User: The target is a protein adenylyltransferase from Kribbella: MAQDPYAYPPPHEDTLQNKFGERDKDKLKDKEYTAAAGRQLQLESGEVEIPRTYDAQHVQAIHAHLFQDVYEWAGQRRTVELHKSGPGGFAPLGQIDRYLADATKMIESADWPSMDLDQFAEKAAEVHAYVNQAHPHREGNGRAAKVFMQQVSELSNYQLDFTKCPPNAWNQRSMLTDPDLGKYEPVPDEMVPVFKHIAEERPGGPTQTLISSELKEARRVAGLDPSEAPARTTRAEGTTGARRGSSARGRSGQSTERS

The starting nanobody, numbered sequentially like the target, is: DVQLQASGGGSVQAGGSLRLSCVASQNLLDFYEVGWYRQVPGSQRERVALIRGDEAAEAGSVEGRFTISRDNAKNSIYLQMNNLKPEDSAVYYCRARGSTEYWGQGTQVTVSS

Modelled complex:
Amino acid sequence: MAQDPYAYPPPHEDTLQNKFGERDKDKLKDKEYTAAAGRQLQLESGEVEIPRTYDAQHVQAIHAHLFQDVYEWAGQRRTVELHKSGPGGFAPLGQIDRYLADATKMIESADWPSMDLDQFAEKAAEVHAYVNQAHPHREGNGRAAKVFMQQVSELSNYQLDFTKCPPNAWNQRSMLTDPDLGKYEPVPDEMVPVFKHIAEERPGGPTQTLISSELKEARRVAGLDPSEAPARTTRAEGTTGARRGSSARGRSGQSTERS
Amino acid sequence: DVQLQASGGGSVQAGGSLRLSCVASQNLLDFYEVGWYRQVPGSQRERVALIRGDEAAEAGSVEGRFTISRDNAKNSIYLQMNNLKPEDSAVYYCRARGSTEYWGQGTQVTVSS
């Protein structure tokens, strides 16, 4: 019906508006890949760190980082239904948050360090199916989901080698996980063997740890928000919105606004 | 008022091939997804293969043996089934998704040892 507000006007309506000014969709795809790969290396090297909140903000922050050179809307929720968002497609706009919140609950309720390979693959496939079904951005959701799953795997004894699964195979398997008609829940079964295949033992075990809901609440009540303000705090208090946690010396020294 | 007519089933011995066809009563491009499912009596219907836009996918249990394809000029969806196994015996249904979903009547595939 209406023209897609993300695309160029005719005759380039098959190409997303982008920071390169590229009107050829195949050339855009190549430029997007190269730019996103460069930004992904910054995450992998630790040059850039994204807070491990395992929620919608985490997914959106990954997307913002990966696509900041490509799209003005990097990290922003889509404002249109995708043509695959009809019955049995990706989530309607009003369901995006529900799918992402459910993925967060699955992540937070699992005992990642105790999982063997089969348990890891099953839980990872389930989490991925919910994130993929949410499809929160206009484009780049597959790449952002892969990075998100790498960061989720840090909770476990496993790491993910996506080079073992070609992108076309990944996309095809992900297509098979959408919910059956009339149902909410994705069907993760086809992705379980994929995660089992690409998972490898993580040297040294988990590199991230979940904070329990009870500990999060205790920290909130005690004013130990990870946003680190040592209780300046005030306001509200029950205080405040800023959760930045403990002392700088062991933690956030470098982030001390020396800028 | 969409009708899907499935055909091409039959009996074959293990290792054999069959090609299923499904003819739609309207343009296949009106559907964002088309595919094949199968059902063994007493079990839930399972997804075998689908096409969404220009991308096709086949379930892992049939990967490398089955291939879905579409001929838009004939409004037809196909499932080429090679190296058939007894566990592939089922009723096969084609499906088309648009604003709602439509199913074919099914075609029986029987693979004997």
């Amino acid at each position: 019906m209406a023209q897609d507000p993300y695309a160029y006007p005719p005759p380039h309506e098959d190409t997303l508006q982008n920071k390169f000014g590229e009107r050829d969709k195949d050339k855009l795809k190549d430029k997007e890949y190269t730019a996103a790969a460069g930004r992904q290396l910054q995450l992998e090297s630790g040059e850039v760190e994204i807070p491990r909140t395992y929620d919608a903000q985490h997914v959106q922050a990954i997307h913002a980082h990966l696509f900041q050179d490509v799209y003005e809307w990097a990290g922003q929720r889509r404002t249109v239904e995708l043509h695959k968002s009809g019955p049995g497609g990706f989530a309607p706009l009003g369901q995006i948050d529900r799918y992402l919140a459910d993925a967060t609950k699955m992540i937070e309720s699992a005992d990642w360090p105790s999982m063997d390979l089969d348990q890891f693959a099953e839980k990872a496939a389930e989490v991925h199916a919910y994130v993929n079904q949410a499809h929160p951005h206009r484009e780049g959701n597959g790449r952002a989901a892969k990075v998100f799953m790498q960061q989720v795997s840090e909770l476990s004894n496993y790491q993910l080698d996506f080079t073992k699964c070609p992108p076309n195979a990944w996309n095809q398997r992900s297509m098979l996980t959408d919910p059956d008609l009339g149902k909410y829940e994705p069907v993760p079964d086809e992705m379980v063997p994929v995660f089992k295949h690409i998972a490898e033992e993580r040297p040294g075990g988990p590199t991230q740890t979940l904070i329990s809901s009870e500990l999060k609440e205790a920290r909130r009540v005690a004013g130990l928000d990870p946003s680190e303000a040592p209780a300046r705090t005030t306001r509200a208090e029950g205080t405040t919105g800023a959760r930045r946690g403990s002392s700088a010396r062991g933690r956030s020294g470098q982030s001390t606004e020396r800028s | 008022d969409v009708q899907l007519q499935a055909s091409g089933g039959g009996s074959v011995q293990a290792g054999g091939s069959l090609r299923l066809s499904c003819v739609a009563s309207q343009n296949l491009l009106d559907f964002y997804e088309v595919g094949w499912y199968r059902q063994v009596p007493g079990s839930q219907r399972e997804r075998v293969a689908l096409i969404r836009g220009d991308e096709a996918a086949e379930a892992g249990s049939v990967e490398g043996r089955f291939t879905i394809s579409r001929d838009n000029a004939k409004n037809s969806i196909y499932l080429q089934m090679n190296n058939l196994k007894p566990e592939d015996s089922a009723v096969y249904y084609c499906r088309a998704r648009g604003s709602t979903e439509y199913w074919g009547q099914g075609t029986q595939v029987t693979v004997s040892s």

Expert: All structures and shifts in binding here are predicted, not measured.

User: Is the binder change E101D predicted to improve on the starting design?

Expert: No, the two are roughly equal, so the start stays. In CDR3, glutamate and the shorter aspartate carry the same charge, and both rest against target L181.

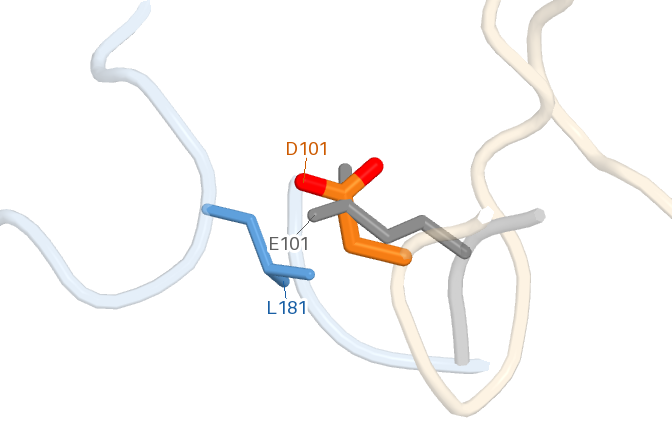
E101D beside target L181, with the old side chain gray, the new one orange and target residues blue. Throughout, dashed lines are the polar contacts of just the one model drawn; only those that persist from model to model count as bonds in the text.

User: True or false: E55M+E101D would outperform the starting design.

Expert: True, it is predicted to bind far better, and both changes carry forward. In CDR2, E55 touches only target M175, whereas M55 also lies against N171 and Q172. Binder D101 shifts to target P87. Since E101D alone ties, the gain probably comes from methionine, whose flexible, nonpolar side chain can settle along the target helix.

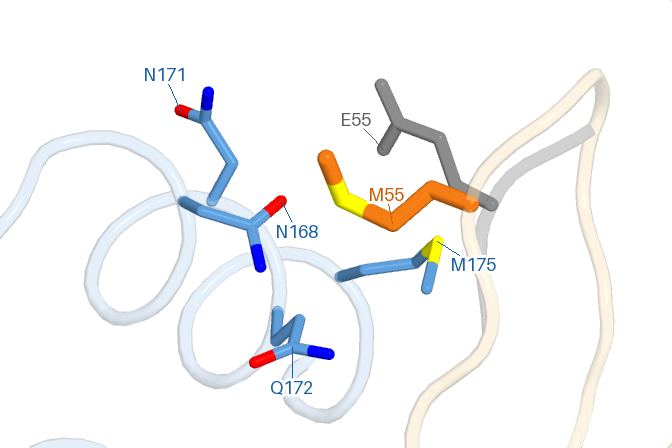
E55M with target N168, N171, Q172 and M175.

User: Would binding be better or worse after R52Q?

Expert: Far worse, by prediction. In CDR2, R52 leans on target M175 and forms a salt bridge with D178. With glutamine, the binder cannot be placed reliably, suggesting that the charge pair helps anchor it.

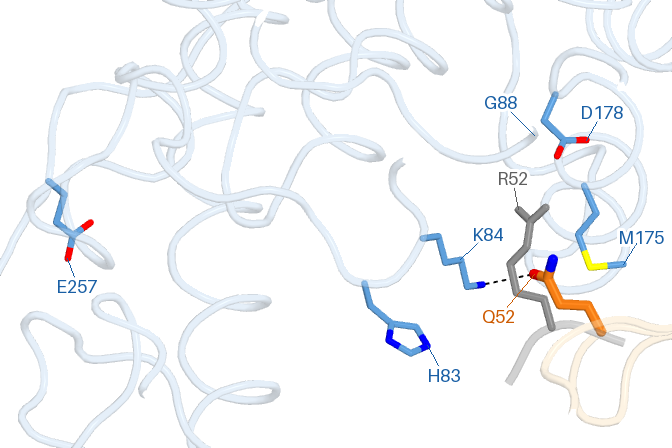
R52Q with target residues including H83, M175 and D178.

User: Does R52L leave binding unchanged?

Expert: No, predicted binding drops sharply, again with no dependable arrangement. Leucine could plausibly sit against target M175, but it offers D178 neither a charge nor a hydrogen bond. The binder keeps R52.

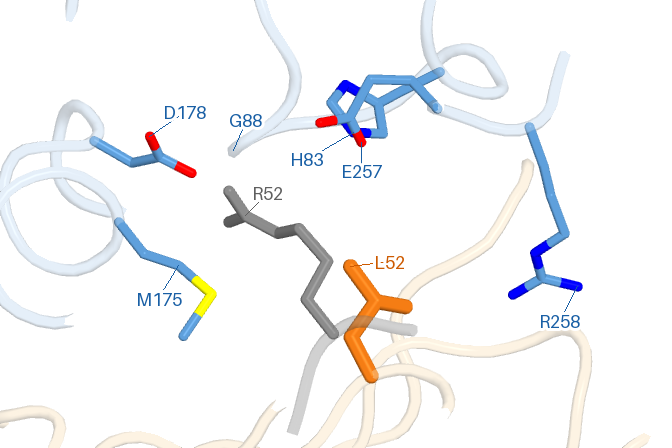
R52L laid onto the earlier design's pose, near target H83, G88, M175 and D178.

User: Consider R95A. Does it raise, lower or preserve binding?

Expert: It raises predicted binding and is kept. In CDR3, R95 only grazes target P87 and L181, and A95 grazes just L181. Nearby, binder R97 trades a hydrogen bond to target P87 for contact with L181. Binder Y32 gains contact with target G89, and binder S99 forms a backbone hydrogen bond with target S85. Removing a bulky side chain may let its neighbours fit more closely.

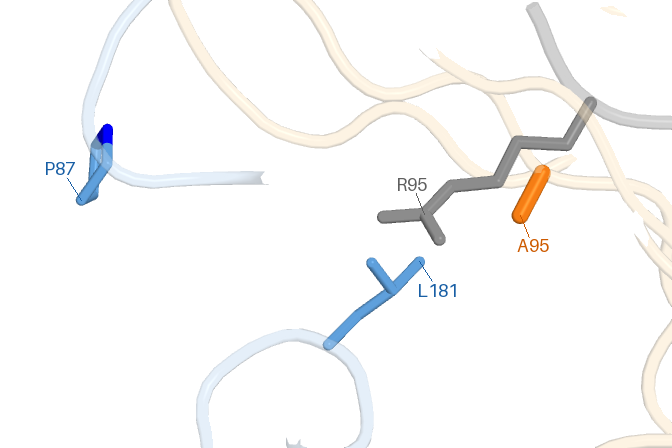
R95A with target P87 and L181.

User: Is L50F+S99N predicted to improve on the best design so far?

Expert: No, it is a large step backward, leaving the binder's placement uncertain. In CDR2, L50 nestles against target M175 and L176, where phenylalanine may be too bulky. Asparagine might instead disturb the backbone bond between binder S99 and target S85. Neither change can be blamed alone.

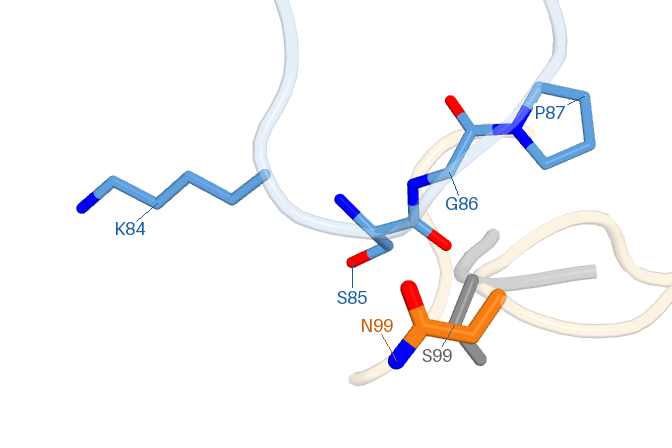
S99N with target K84, S85, G86 and P87.

User: True or false: Y32W+A57S would outperform the best design so far.

Expert: False, it is predicted to fall far short, with no trustworthy complex. In CDR1, Y32 lies against target H83, G88 and G89, while A57 in CDR2 meets target Q172 and L176. Tryptophan could crowd the loop, or polar serine could suit the leucine poorly, but this step cannot separate the two.

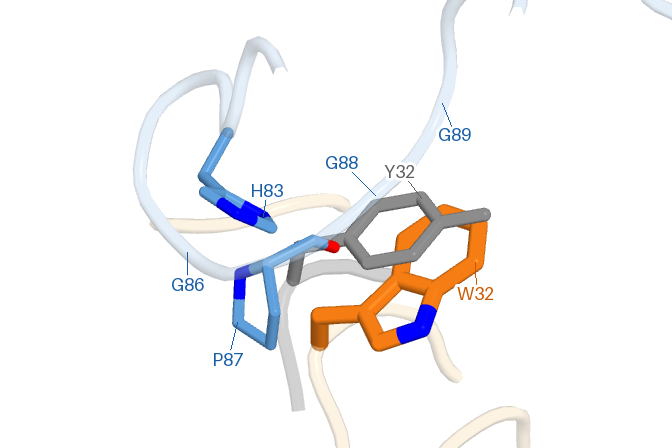
Y32W with target H83 and G86 through G89.

User: Would binding be better or worse after R52Q+E58Q?

Expert: Worse, according to the prediction. Binder Q52 still touches target M175, but a hydrogen bond replaces the salt bridge to D178. In CDR2, Q58 retains E58's backbone bond to target R173, while binder S99 loses its bond to target S85. The missing positive charge is a likely cause, though the contacts do not explain why this setback is milder than with R52Q alone.

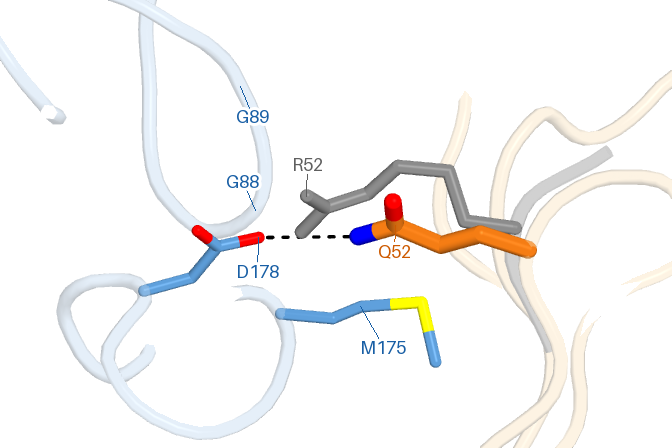
R52Q with target G88, G89, M175 and D178.

User: Does R52Q+A95S leave binding unchanged?

Expert: No, computed binding falls steeply, and no convincing placement emerges. Binder A95 only brushes target L181, and serine's own effect is unclear. Losing the salt bridge to target D178 would fit every replacement of binder R52 so far.

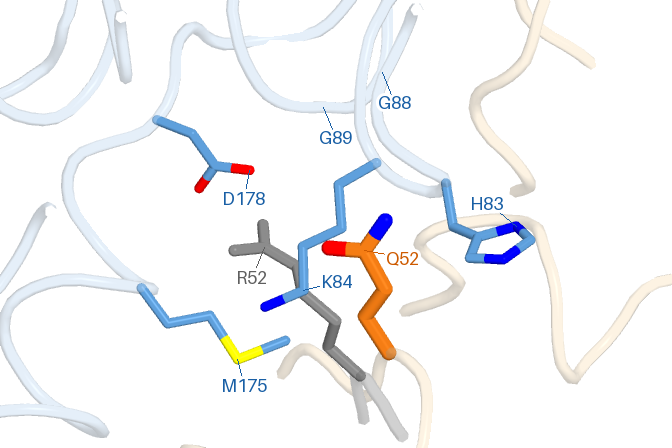
R52Q with target residues including K84, G89, M175 and D178.

User: Consider L28I. Does it raise, lower or preserve binding?

Expert: It raises modelled binding, giving the best design so far. Neither side chain at this CDR1 position touches the target consistently, but binder R52 gains contact with target G89. Isoleucine branches closer to the backbone and may subtly reshape CDR1, though that is only an inference.

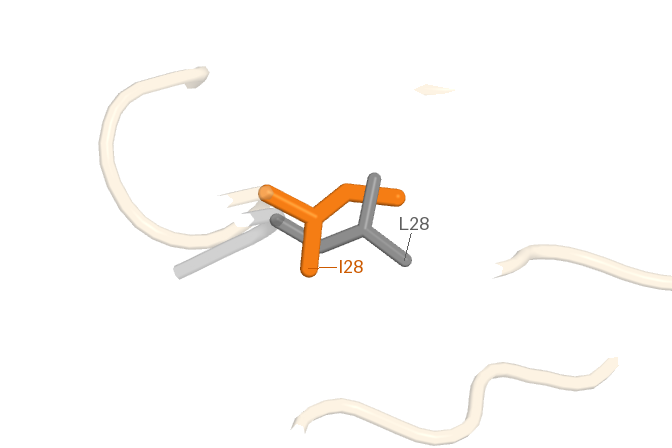
L28I, with no target residue close enough to draw.

User: Is L29S+E33Q predicted to be an improvement?

Expert: No, it is roughly equal and is not kept. In CDR1, L29 has no lasting target contact, and S29 just skims target K84. Binder E33 sits near the similarly negative target D178, which neutral Q33 hardly touches. That should ease repulsion, yet the pair brings no net gain.

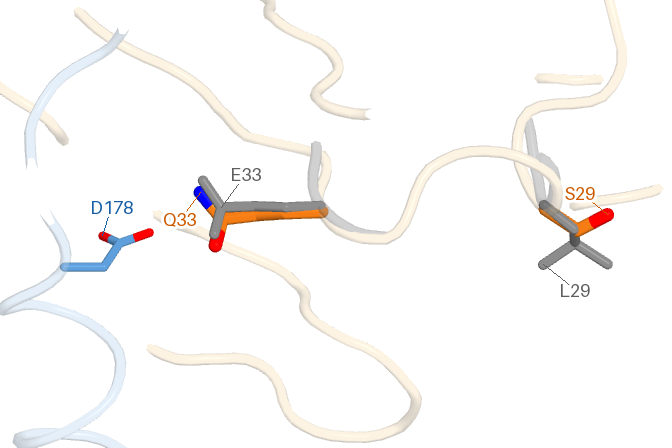
L29S+E33Q with target D178.

User: True or false: Y32D would outperform the best design so far.

Expert: False, it is expected to underperform. Binder D32 keeps contact with target H83 and hydrogen-bonds to the K84 backbone, but gives up G88 and G89. Binder Y37 gains contact with target D180, while losses include binder R47's salt bridge to target D178. A flat ring probably covers the glycine-rich loop better than a small, charged group.

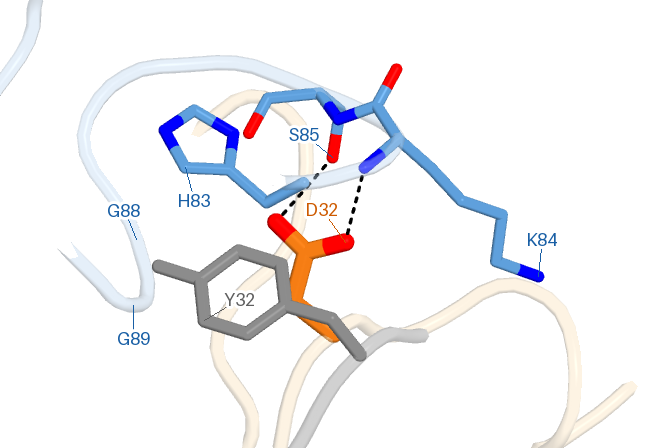
Y32D with target H83, K84, S85, G88 and G89.

User: Would binding be better or worse after F31W+A59G?

Expert: Neither, it is predicted to be similar, so the pair is dropped. Either ring at CDR1 position 31 scarcely reaches target H83, and either residue at CDR2 position 59 only grazes target R173, L176 and E190. Binder Y32 and R52 add contacts with the target loop, without evident benefit.

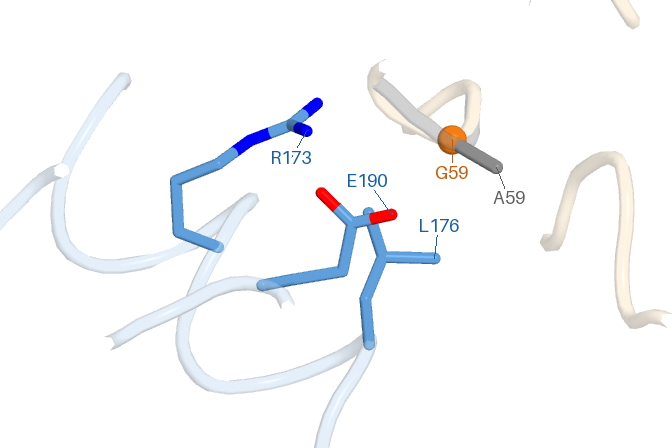
A59G with target R173, L176 and E190.

User: Does L29S alone leave binding unchanged?

Expert: No, predicted binding goes down a long way. Neither residue holds a target contact, so the effect looks indirect: binder D30 loses its backbone bond to target S85, binder R52 its contact with target G89, and binder R97 its salt bridge to target D178. Leucine may support CDR1's shape. The earlier tie suggests that E33Q offsets its loss, perhaps by easing repulsion.

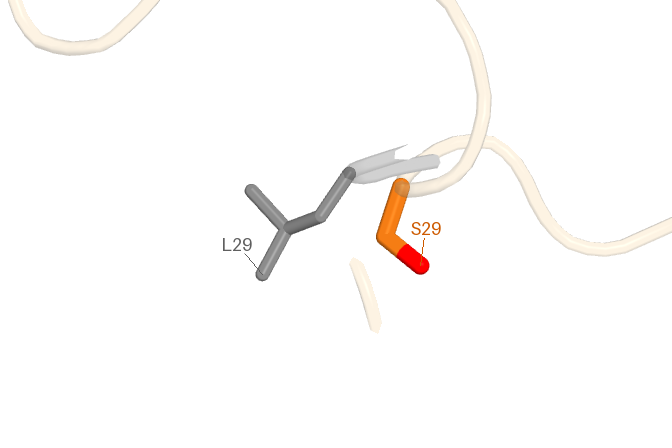
L29S, with no target residue near enough to show.

User: Which design is best overall, and what does this target want from a binder?

Expert: The best, predicted to bind far better than the start, carries L28I+E55M+R95A+E101D: DVQLQASGGGSVQAGGSLRLSCVASQNILDFYEVGWYRQVPGSQRERVALIRGDMAAEAGSVEGRFTISRDNAKNSIYLQMNNLKPEDSAVYYCAARGSTDYWGQGTQVTVSS

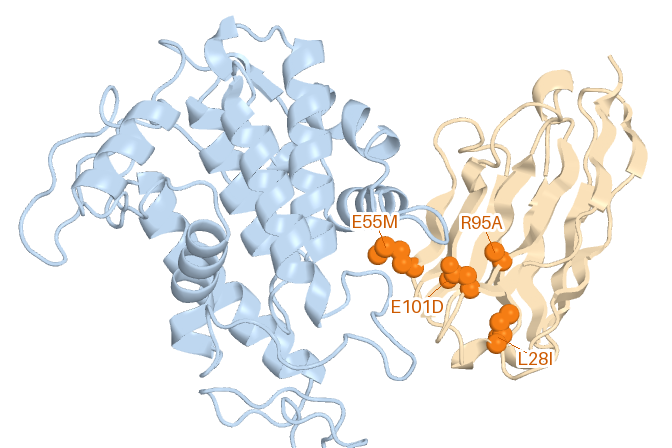
The whole final complex, with the target pale blue, the binder pale orange and side chains that differ from the start as orange spheres.

The predictions favor positive charge around target D178, supplied by binder R47, R52 and R97. Along the target helix from N171 to L176, they favor nonpolar side chains at binder L50, M55 and A57. The target's glycine-rich loop suits the ring of binder Y32, supported by backbone bonds from binder D30 and S99 to target S85. The binder's I28, L29 and small A95 appear to help indirectly.

The predictions argue against replacing binder R52 with glutamine or leucine, putting aspartate at position 32, or making L29S alone. They also disfavor L50F+S99N and Y32W+A57S, though only as pairs.